An arginine, with its long, positively charged side chain, stood out on the β-strand surface that formed the binding site of the target, a TIGR04076 family protein from Clostridia. The binder was a 126-residue nanobody. All structures and binding effects described here were computed, and none was measured.

Target sequence: MGRVRITVLHKSFFPELANTYLTDGDAVGPCDLLEEGQVYLYEGDGEKPTGFCPWAWADLFRYVCALAAGADYSPWHKQAGAQLRCCSDGVRPVAFYLERID

Starting design: QVQLQESGGGLVQAGGSLRLSCAASGSSFLSLRMGWYRQAPGKEREFVAGILTPVLTKYADSVKGRFTISRDNAKNTVYLQMNSLKPEDTAVYYCAVADPNADLKELPLEEKYKYWGQGTQVTVSS

Modelled complex:
């Protein structure tokens, strides 16, 4: 199994949705667990990288495993062995760039 | 093992522009984390710019707004576009490859860089 690098690419936030649907939505902001530019490494062992968000890991796990096993989404994605994904937070999703690195 | 070859250095008048290229080769990595450093005579080597992804870049304050780092992943090549050059930009410029696990905040940390190029001279005349 190959290793997969997970880069925290972009933190989104939809204040109009937070204000409309969440209790105290005006106090809600972008994800406060992860920072853009953080990097995590999946070692090919089935384990969540230390310190990575467990919710995002649940969303990403099957894609990380598929990349580690040799999946290639070109030409849909420009780079072979890579995929853009996000966590499933409805108001403040985080985008991740996933790359097989060996 | 990664081998790096810089090119594009030379002599230019103040206010001018140069574009440096750094081509990577070897039993390599599909996508590299890369940076540019420079060393002027009698000074320590200093960070210039770094790139994790095309949208996650970092610059030294002294070059912000004048220099742009970019990459072509298909060619394993990183570029440094240097505009509005000043005599104080005169230095040997080095490209380097960071640890695959380096994050954005770590790009200015010289100890995170494993492979270094030979350098290309940039001279800015006044």
């Amino acid at each position: 199994m190959g290793r997969v690098r997970i880069t925290v690419l972009h933190k989104s936030f939809f204040p109009e949705l937070a204000n409309t649907y969440l209790t105290d939505g005006d106090a809600v902001g972008p994800c406060d667990l992860l920072e853009e530019g953080q990097v995590y490494l999946y070692e090919g062992d089935g384990e969540k990288p230390t310190g990575f968000c467990p919710w995002a890991w649940a969303d990403l796990f099957r894609y990380v495993c598929a990349l580690a096993a040799g999946a290639d989404y070109s030409p849909w994605h420009k780079q072979a062995g890579a995929q853009l994904r996000c966590c499933s937070d409805g108001v403040r999703p985080v985008a991740f760039y996933l790359e097989r690195i060996d | 093992q990664v081998q790096l070859q810089e090119s594009g250095g030379g002599l230019v008048q103040a206010g001018g522009s140069l574009r440096l290229s750094c081509a990577a080769s070897g039993s390599s990595f599909l996508s590299l984390r890369m940076g540019w450093y420079r060393q002027a005579p009698g000074k320590e080597r200093e960070f210039v710019a770094g790139i994790l992804t095309p949208v996650l870049t970092k610059y030294a304050d002294s070059v912000k707004g004048r220099f742009t780092i970019s990459r072509d992943n298909a060619k394993n090549t990183v570029y440094l576009q240097m505009n509005s050059l000043k005599p104080e930009d005169t230095a040997v410029y080095y490209c380097a490859v960071a640890d695959p696990n380096a994050d954005l905040k770590e790009l200015p940390l010289e100890e995170k860089y494993k492979y270094w190029g030979q350098g290309t001279q940039v001279t800015v005349s006044s």

In the starting model, binder Ser31 and Arg33 of CDR1 met that arginine, target Arg5. In CDR2, Leu52 lay against target Gly37, while Thr53, Val55 and Leu56 gathered around target Leu9. In CDR3, Asn101, Asp103 and Leu104 followed the target strand from Gly37 to Leu41. Each variant was built from and compared with the working design, the best one up to that point.

## Variant 1

F29M+L104Y ranked worse than the starting design. Binder Leu104 had rested on target Gly37 and shared a backbone hydrogen bond with it, whereas Phe29 had no lasting contact. The variant could not be placed reliably on the target. A tyrosine ring may have crowded that close backbone pairing, although an indirect effect of Met29 was also possible.

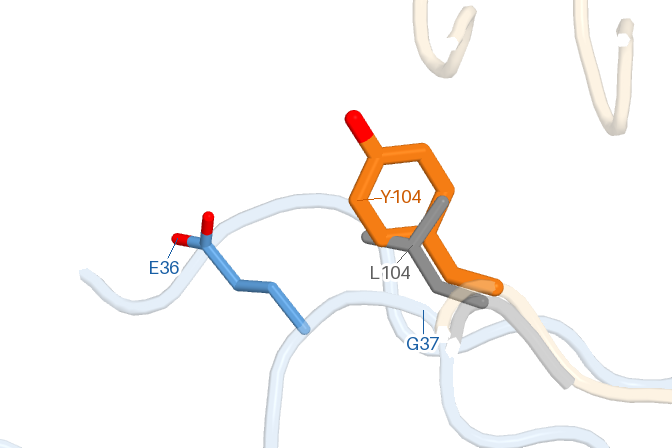
L104Y beside target Glu36 and Gly37, with the old side chain in gray, the new one in orange and target residues in blue. Each close-up shows one of several predicted models, with close polar atoms joined by dashes; a bond that most other predictions lack is treated as absent in the text.

## Variant 2

With S31I+R33S, predicted binding was weaker. Binder Ser31 had made a backbone hydrogen bond to target Arg5. Binder Arg33, though close to that like charge, had hydrogen-bonded to target Thr7 and formed a salt bridge with Glu99. No dependable pose emerged. Serine could not supply that salt bridge, and isoleucine added bulk at a polar site, but their effects were not separated.

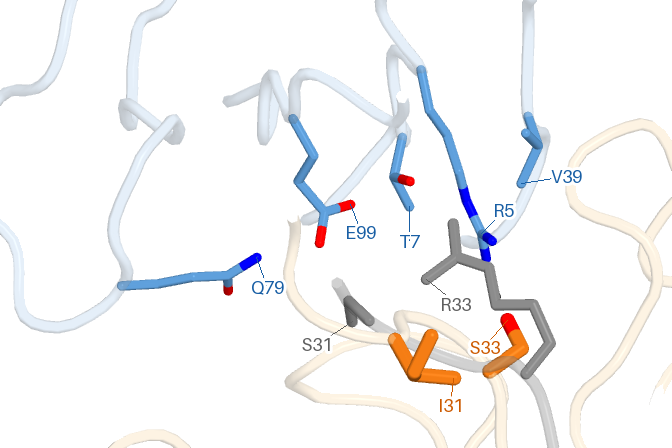
R33S and S31I with target Arg5, Thr7, Val39, Gln79 and Glu99.

## Variant 3

Computed binding went down with R33F+L56K+D103W+L104P. The edits replaced contact residues in all three binder loops and left the binding mode uncertain. Proline lacks an amide hydrogen and restricts the backbone, so it may have disrupted the pairing with target Gly37. Lysine also brought a charge to a position that had touched nonpolar target Leu9.

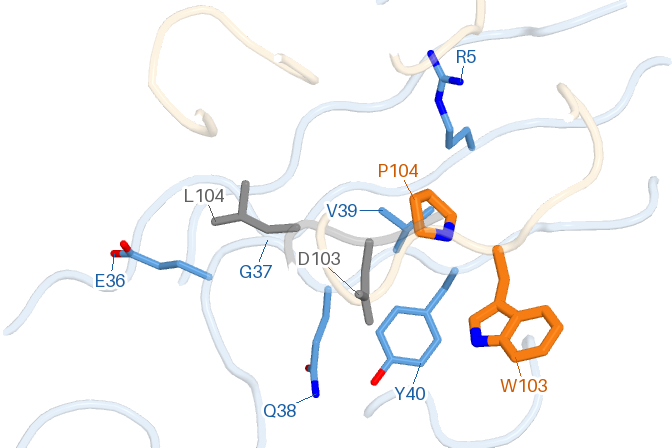
D103W and L104P laid onto the earlier pose, near target Arg5 and Glu36 to Tyr40.

## Variant 4

S31D+L56Y weakened predicted binding. Binder Ser31 had engaged target Arg5, and binder Leu56 had leaned on target Leu9. An aspartate near an arginine might seem attractive, but the model was too uncertain to support a salt bridge. The larger, more polar tyrosine may have fitted the leucine contact poorly.

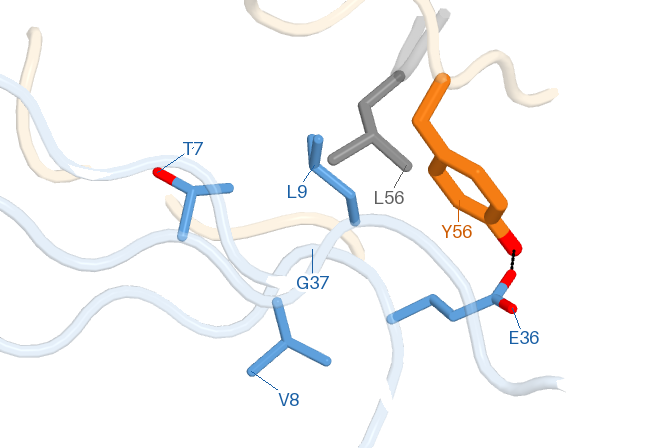
L56Y with target Thr7, Val8, Leu9, Glu36 and Gly37.

## Variant 5

The L30F+L104N variant ranked worse. Binder Leu30 had only grazed target Ala80, while binder Leu104 had covered target Gly37. The new contacts could not be assigned. Glycine leaves its backbone exposed to a neighbouring side chain, and polar asparagine was plausibly a poorer cover than leucine.

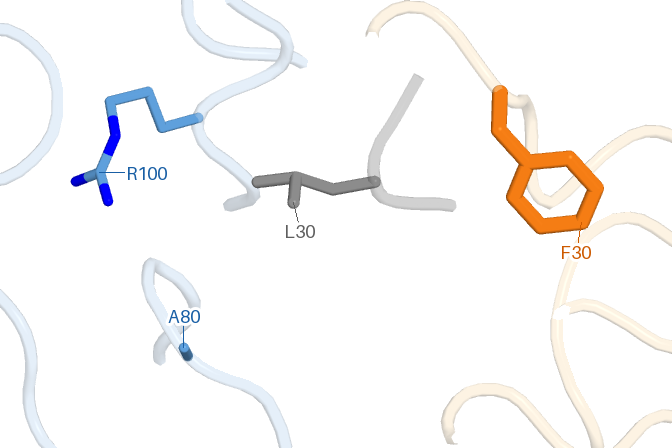
L30F overlaid on the earlier pose, with target Ala80 and Arg100.

## Variant 6

F29V+D103Y lowered computed binding. Binder Asp103 had sat against target Gln38 and Val39, and binder Phe29 had no steady partner. The variant had no well-defined pose. Tyrosine may have been too large to lie along the strand, or losing the phenylalanine may have reshaped CDR1.

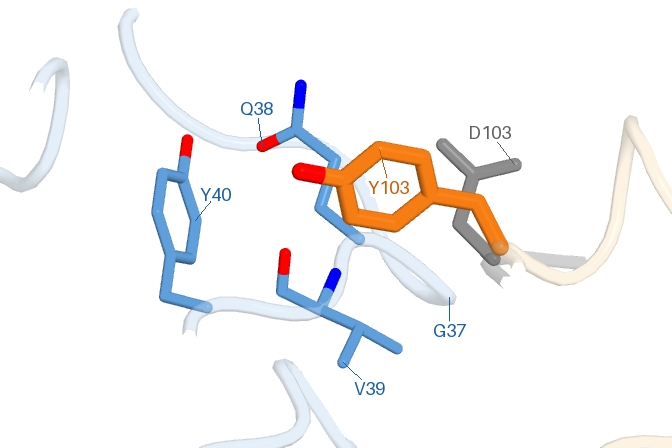
D103Y superimposed on the earlier pose, alongside target Gly37 to Tyr40.

## Variant 7

Predicted binding was weaker for L56G+N101L. Binder Leu56 and Asn101 had touched target Leu9 and Leu41, respectively, but their replacements could not be located with confidence. Leucine was chemically a reasonable partner for Leu41. Glycine, which removed a side chain and added flexibility, seemed the likelier liability.

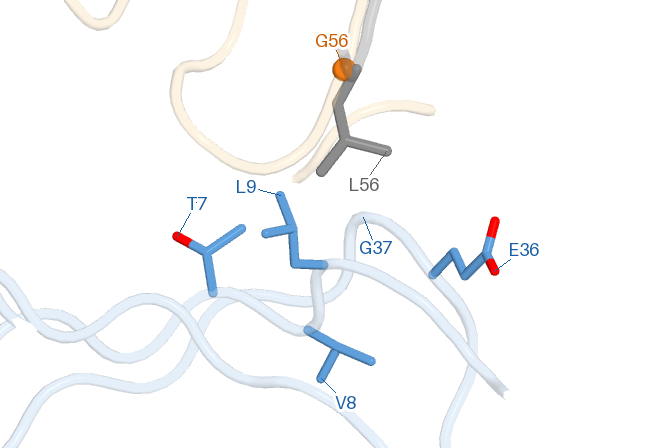
L56G laid onto the earlier pose, with target residues including Leu9 and Gly37.

## Variant 8

S31R+L56D ranked worse than the working design. Although no reliable complex was predicted, the old contacts suggested two mismatches. One edit placed a positive charge at a position that had met target Arg5, and the other placed a carboxylate where binder Leu56 had shielded target Leu9.

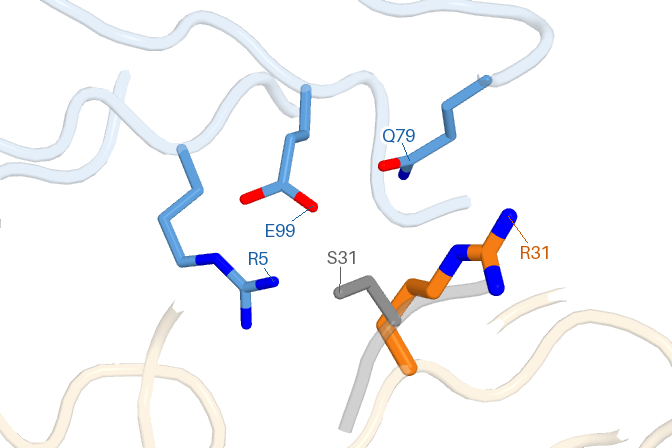
S31R overlaid on the earlier pose, near target Arg5, Gln79 and Glu99.

## Variant 9

Computed binding fell with L30K+L56D. Binder Leu30 had offered only a glancing contact with target Ala80, and the variant's placement was unresolved. Binder Asp56 had now appeared in two weaker variants, consistent with a cost for putting charge against target Leu9, though it was never tested alone.

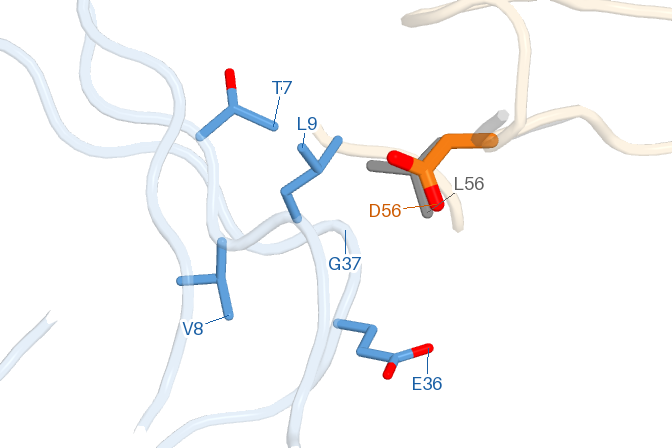
L56D superimposed on the earlier pose, with target Thr7 to Leu9, Glu36 and Gly37.

## Variant 10

N101E+A102E gave weaker predicted binding, so the starting design remained the working design. Binder Asn101 had rested on target Leu41, and binder Ala102 had brushed target Val39. No trustworthy pose was obtained. Adjacent glutamates, which are costly to remove from water, probably suited these nonpolar neighbours poorly.

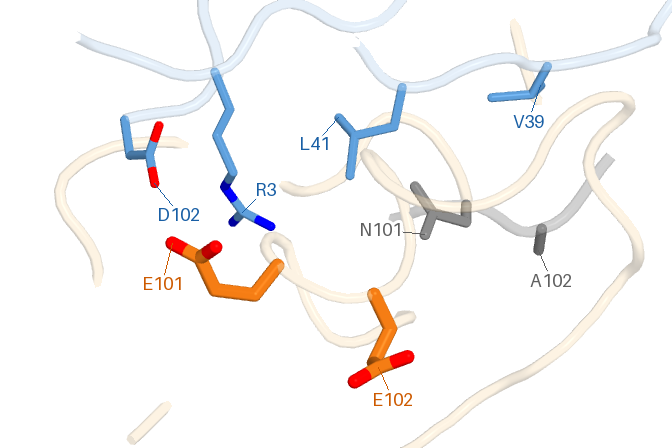
N101E and A102E laid onto the earlier pose, with target Arg3, Val39, Leu41 and Asp102.

## Variant 11

R33F+D103E ranked better and became the working design. Binder Phe33 touched target Arg5 only lightly. It gave up the bonds to target Thr7 and Glu99 but also removed the close pair of positive charges. Binder Glu103 kept the contacts with target Gln38 and Val39 and, being longer than aspartate, reached a hydrogen bond with the Val39 backbone.

Elsewhere, binder Ser31 gained a hydrogen bond to target Gln79, and binder Pro100 settled against target Ile101. Both charge relief and added reach may have helped. Variants 2 and 3 had also lost Arg33, so its removal did not guarantee a gain.

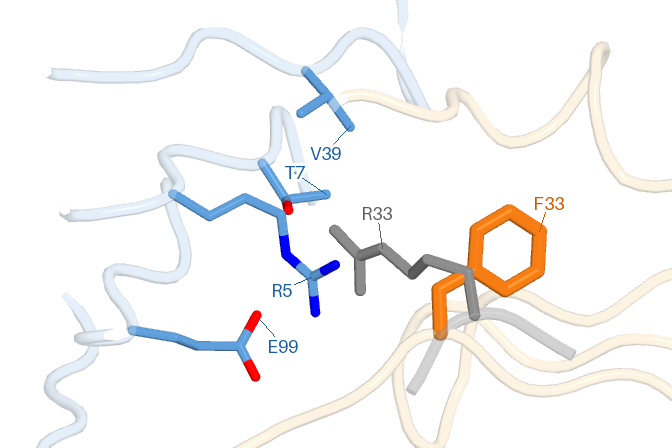
R33F with target Arg5, Thr7, Val39 and Glu99.

## Variant 12

With S31A+L104Y, computed binding dropped sharply. In the working design, binder Ser31 had hydrogen-bonded to target Gln79 and Glu99, and binder Leu104 still paired with target Gly37. The variant had no convincing placement. Alanine lacked the hydroxyl, and tyrosine may again have crowded Gly37, as suspected in variant 1.

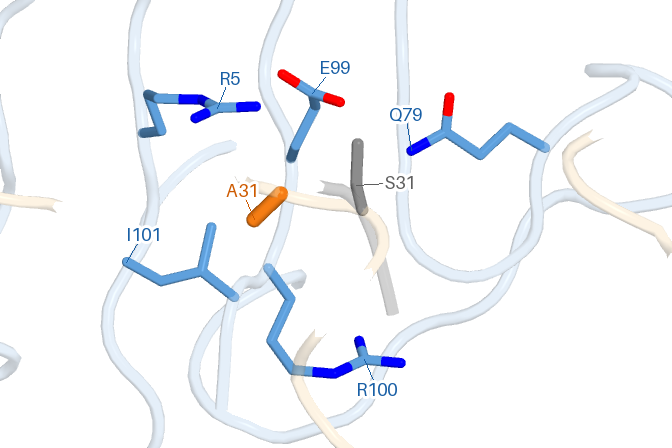
S31A overlaid on the earlier pose, with target Arg5, Gln79 and Glu99 to Ile101.

## Variant 13

L30S+T53L made predicted binding much stronger, and both edits were carried forward. Binder Leu30 had by then been resting on target Arg100, whereas Ser30 lay against target Gln79. Binder Leu53 kept threonine's contact with target Leu9 and extended to Thr7 and Tyr97. Binder Leu56 also reached target Gly37, while binder Pro100 left target Ile101. Broader packing by CDR2 was a plausible contributor, but the smaller, polar residue in CDR1 could also have mattered.

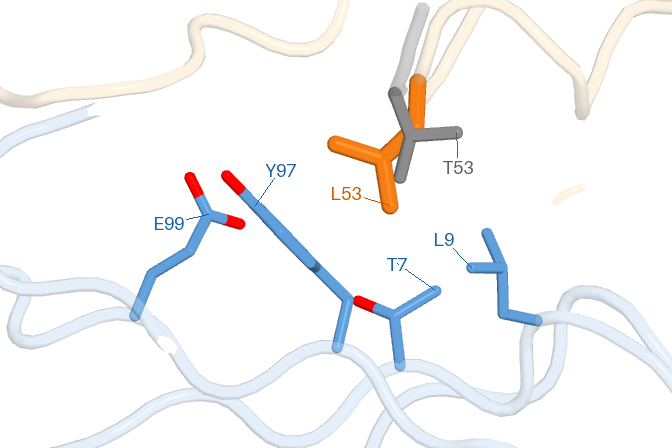
T53L with target Thr7, Leu9, Tyr97 and Glu99.

## Variant 14

L56N+L104I ranked far worse than the new working design. Binder Leu56 had spanned target Leu9 and Gly37, with binder Leu104 also on Gly37, and the edited interface could not be modelled reliably. Asparagine reduced the nonpolar surface. Isoleucine preserved it, but branching next to the backbone may have hindered the hydrogen bond to Gly37.

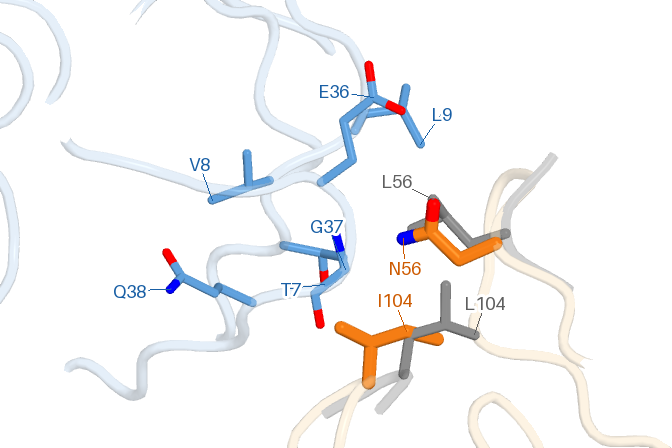
L56N and L104I laid onto the earlier pose, with target Thr7 to Leu9 and Glu36 to Gln38.

## Variant 15

Predicted binding was far weaker with L53T+P108S. Binder Leu53 had contacted target Thr7, Leu9 and Tyr97, while binder Pro108 had no persistent contact. The variant's pose was uncertain. Returning to threonine may have cost packing in this setting, or losing the rigid proline may have loosened CDR3.

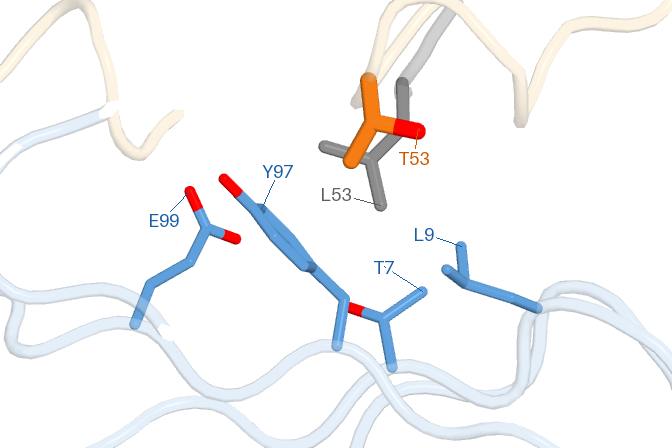
L53T with target Thr7, Leu9, Tyr97 and Glu99.

## Variant 16

L56T+P100T sent computed binding steeply down. Binder Leu56 had covered target Leu9 and Gly37, and the backbone of binder Pro100 had hydrogen-bonded to target Arg5. No clear binding mode remained. Threonine may have been too short at position 56, and at position 100 it may have altered the loop's shape.

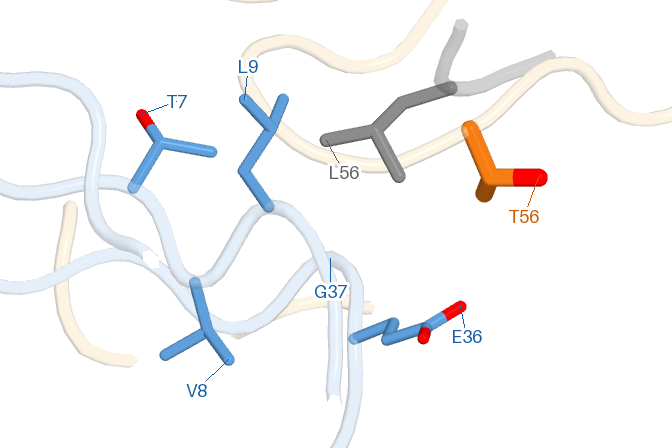
L56T superimposed on the earlier pose, with target residues including Leu9 and Gly37.

## Variant 17

S30F+F33Q+P100E+E103T left predicted binding about unchanged and was not carried forward. Binder Glu100 kept the backbone hydrogen bond to target Arg5, formed a salt bridge with Arg3 and touched Ile101. Binder Gln33 hydrogen-bonded to target Arg5, replacing phenylalanine's packing against Arg5 and Val39. Binder residue 30 moved from target Gln79 to Ile101. Binder Thr103 retained target Gln38 but lost the packing and hydrogen bond at Val39. These gains and losses may have cancelled.

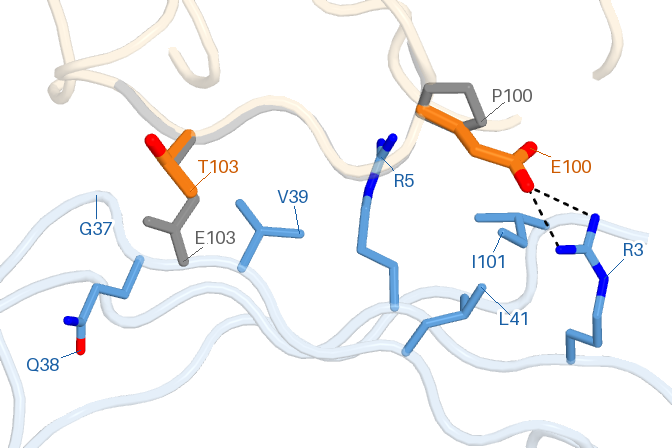
P100E and E103T with target residues including Arg3, Arg5, Gln38, Val39 and Ile101.

## Variant 18

S31T+M34F+L53T+N101L raised computed binding and became the working design. Binder Leu101 lay against target Leu41, where asparagine had only skimmed target Val39. Binder Thr31 kept the backbone hydrogen bond to target Arg5 and traded hydrogen bonding with Glu99 for contact with Ile101. Binder residue 34 had no steady contact before or after, and Thr53 retained only target Leu9.

The new nonpolar contacts may have outweighed those lost, though no edit was isolated. L53T and N101L had each appeared in a weaker variant, which showed how much an outcome depended on the accompanying edits.

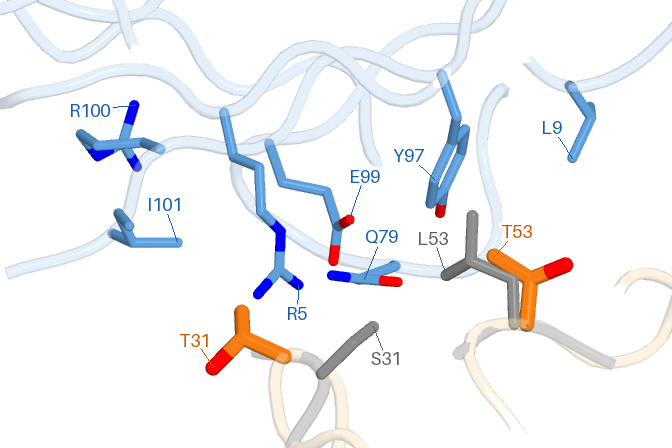
S31T and L53T with target residues including Arg5, Leu9, Tyr97, Glu99 and Ile101.

## The final design

Variant 18 was the best overall and ranked far better than the start, with a confidently predicted interface. Its net edits were L30S+S31T+R33F+M34F+N101L+D103E.

Final design: QVQLQESGGGLVQAGGSLRLSCAASGSSFSTLFFGWYRQAPGKEREFVAGILTPVLTKYADSVKGRFTISRDNAKNTVYLQMNSLKPEDTAVYYCAVADPLAELKELPLEEKYKYWGQGTQVTVSS

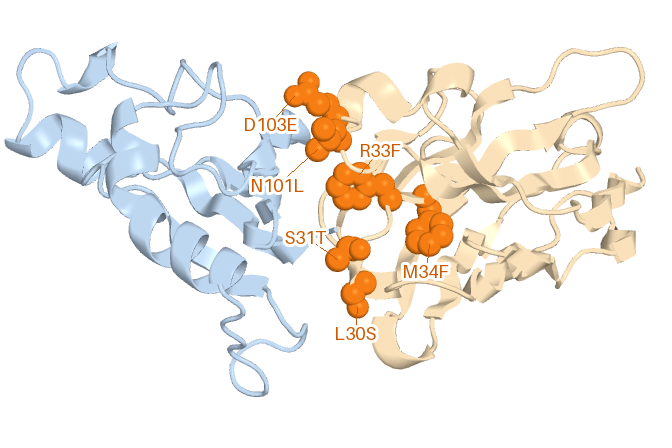
The final complex, with the target in pale blue, the binder in pale orange and side chains that differ from the start as orange spheres.

## What the predictions favored

The predictions favored nonpolar cover over target Leu9 and Gly37, supplied by binder Leu52, Val55, Leu56 and Leu104, with Leu104 also pairing backbone to backbone with Gly37. Position 53 accommodated threonine or leucine, depending on the other edits. Along the target strand beyond Gly37, the best design had a glutamate at binder position 103, long enough to reach the Val39 backbone, and a leucine at 101 against Leu41.

Around target Arg5, the favored binder residues were uncharged: serine or threonine at 31 and phenylalanine at 33, with backbone hydrogen bonds from 31 and 100. A small Ser30 lay against target Gln79.

The predictions argued against replacing binder Leu56 or Leu104, since every variant that did so ranked worse. They also disfavored positive charge near target Arg5, large aromatics at binder position 103 and paired glutamates at 101 and 102. Because edits always came in combination, each of these preferences remained an inference.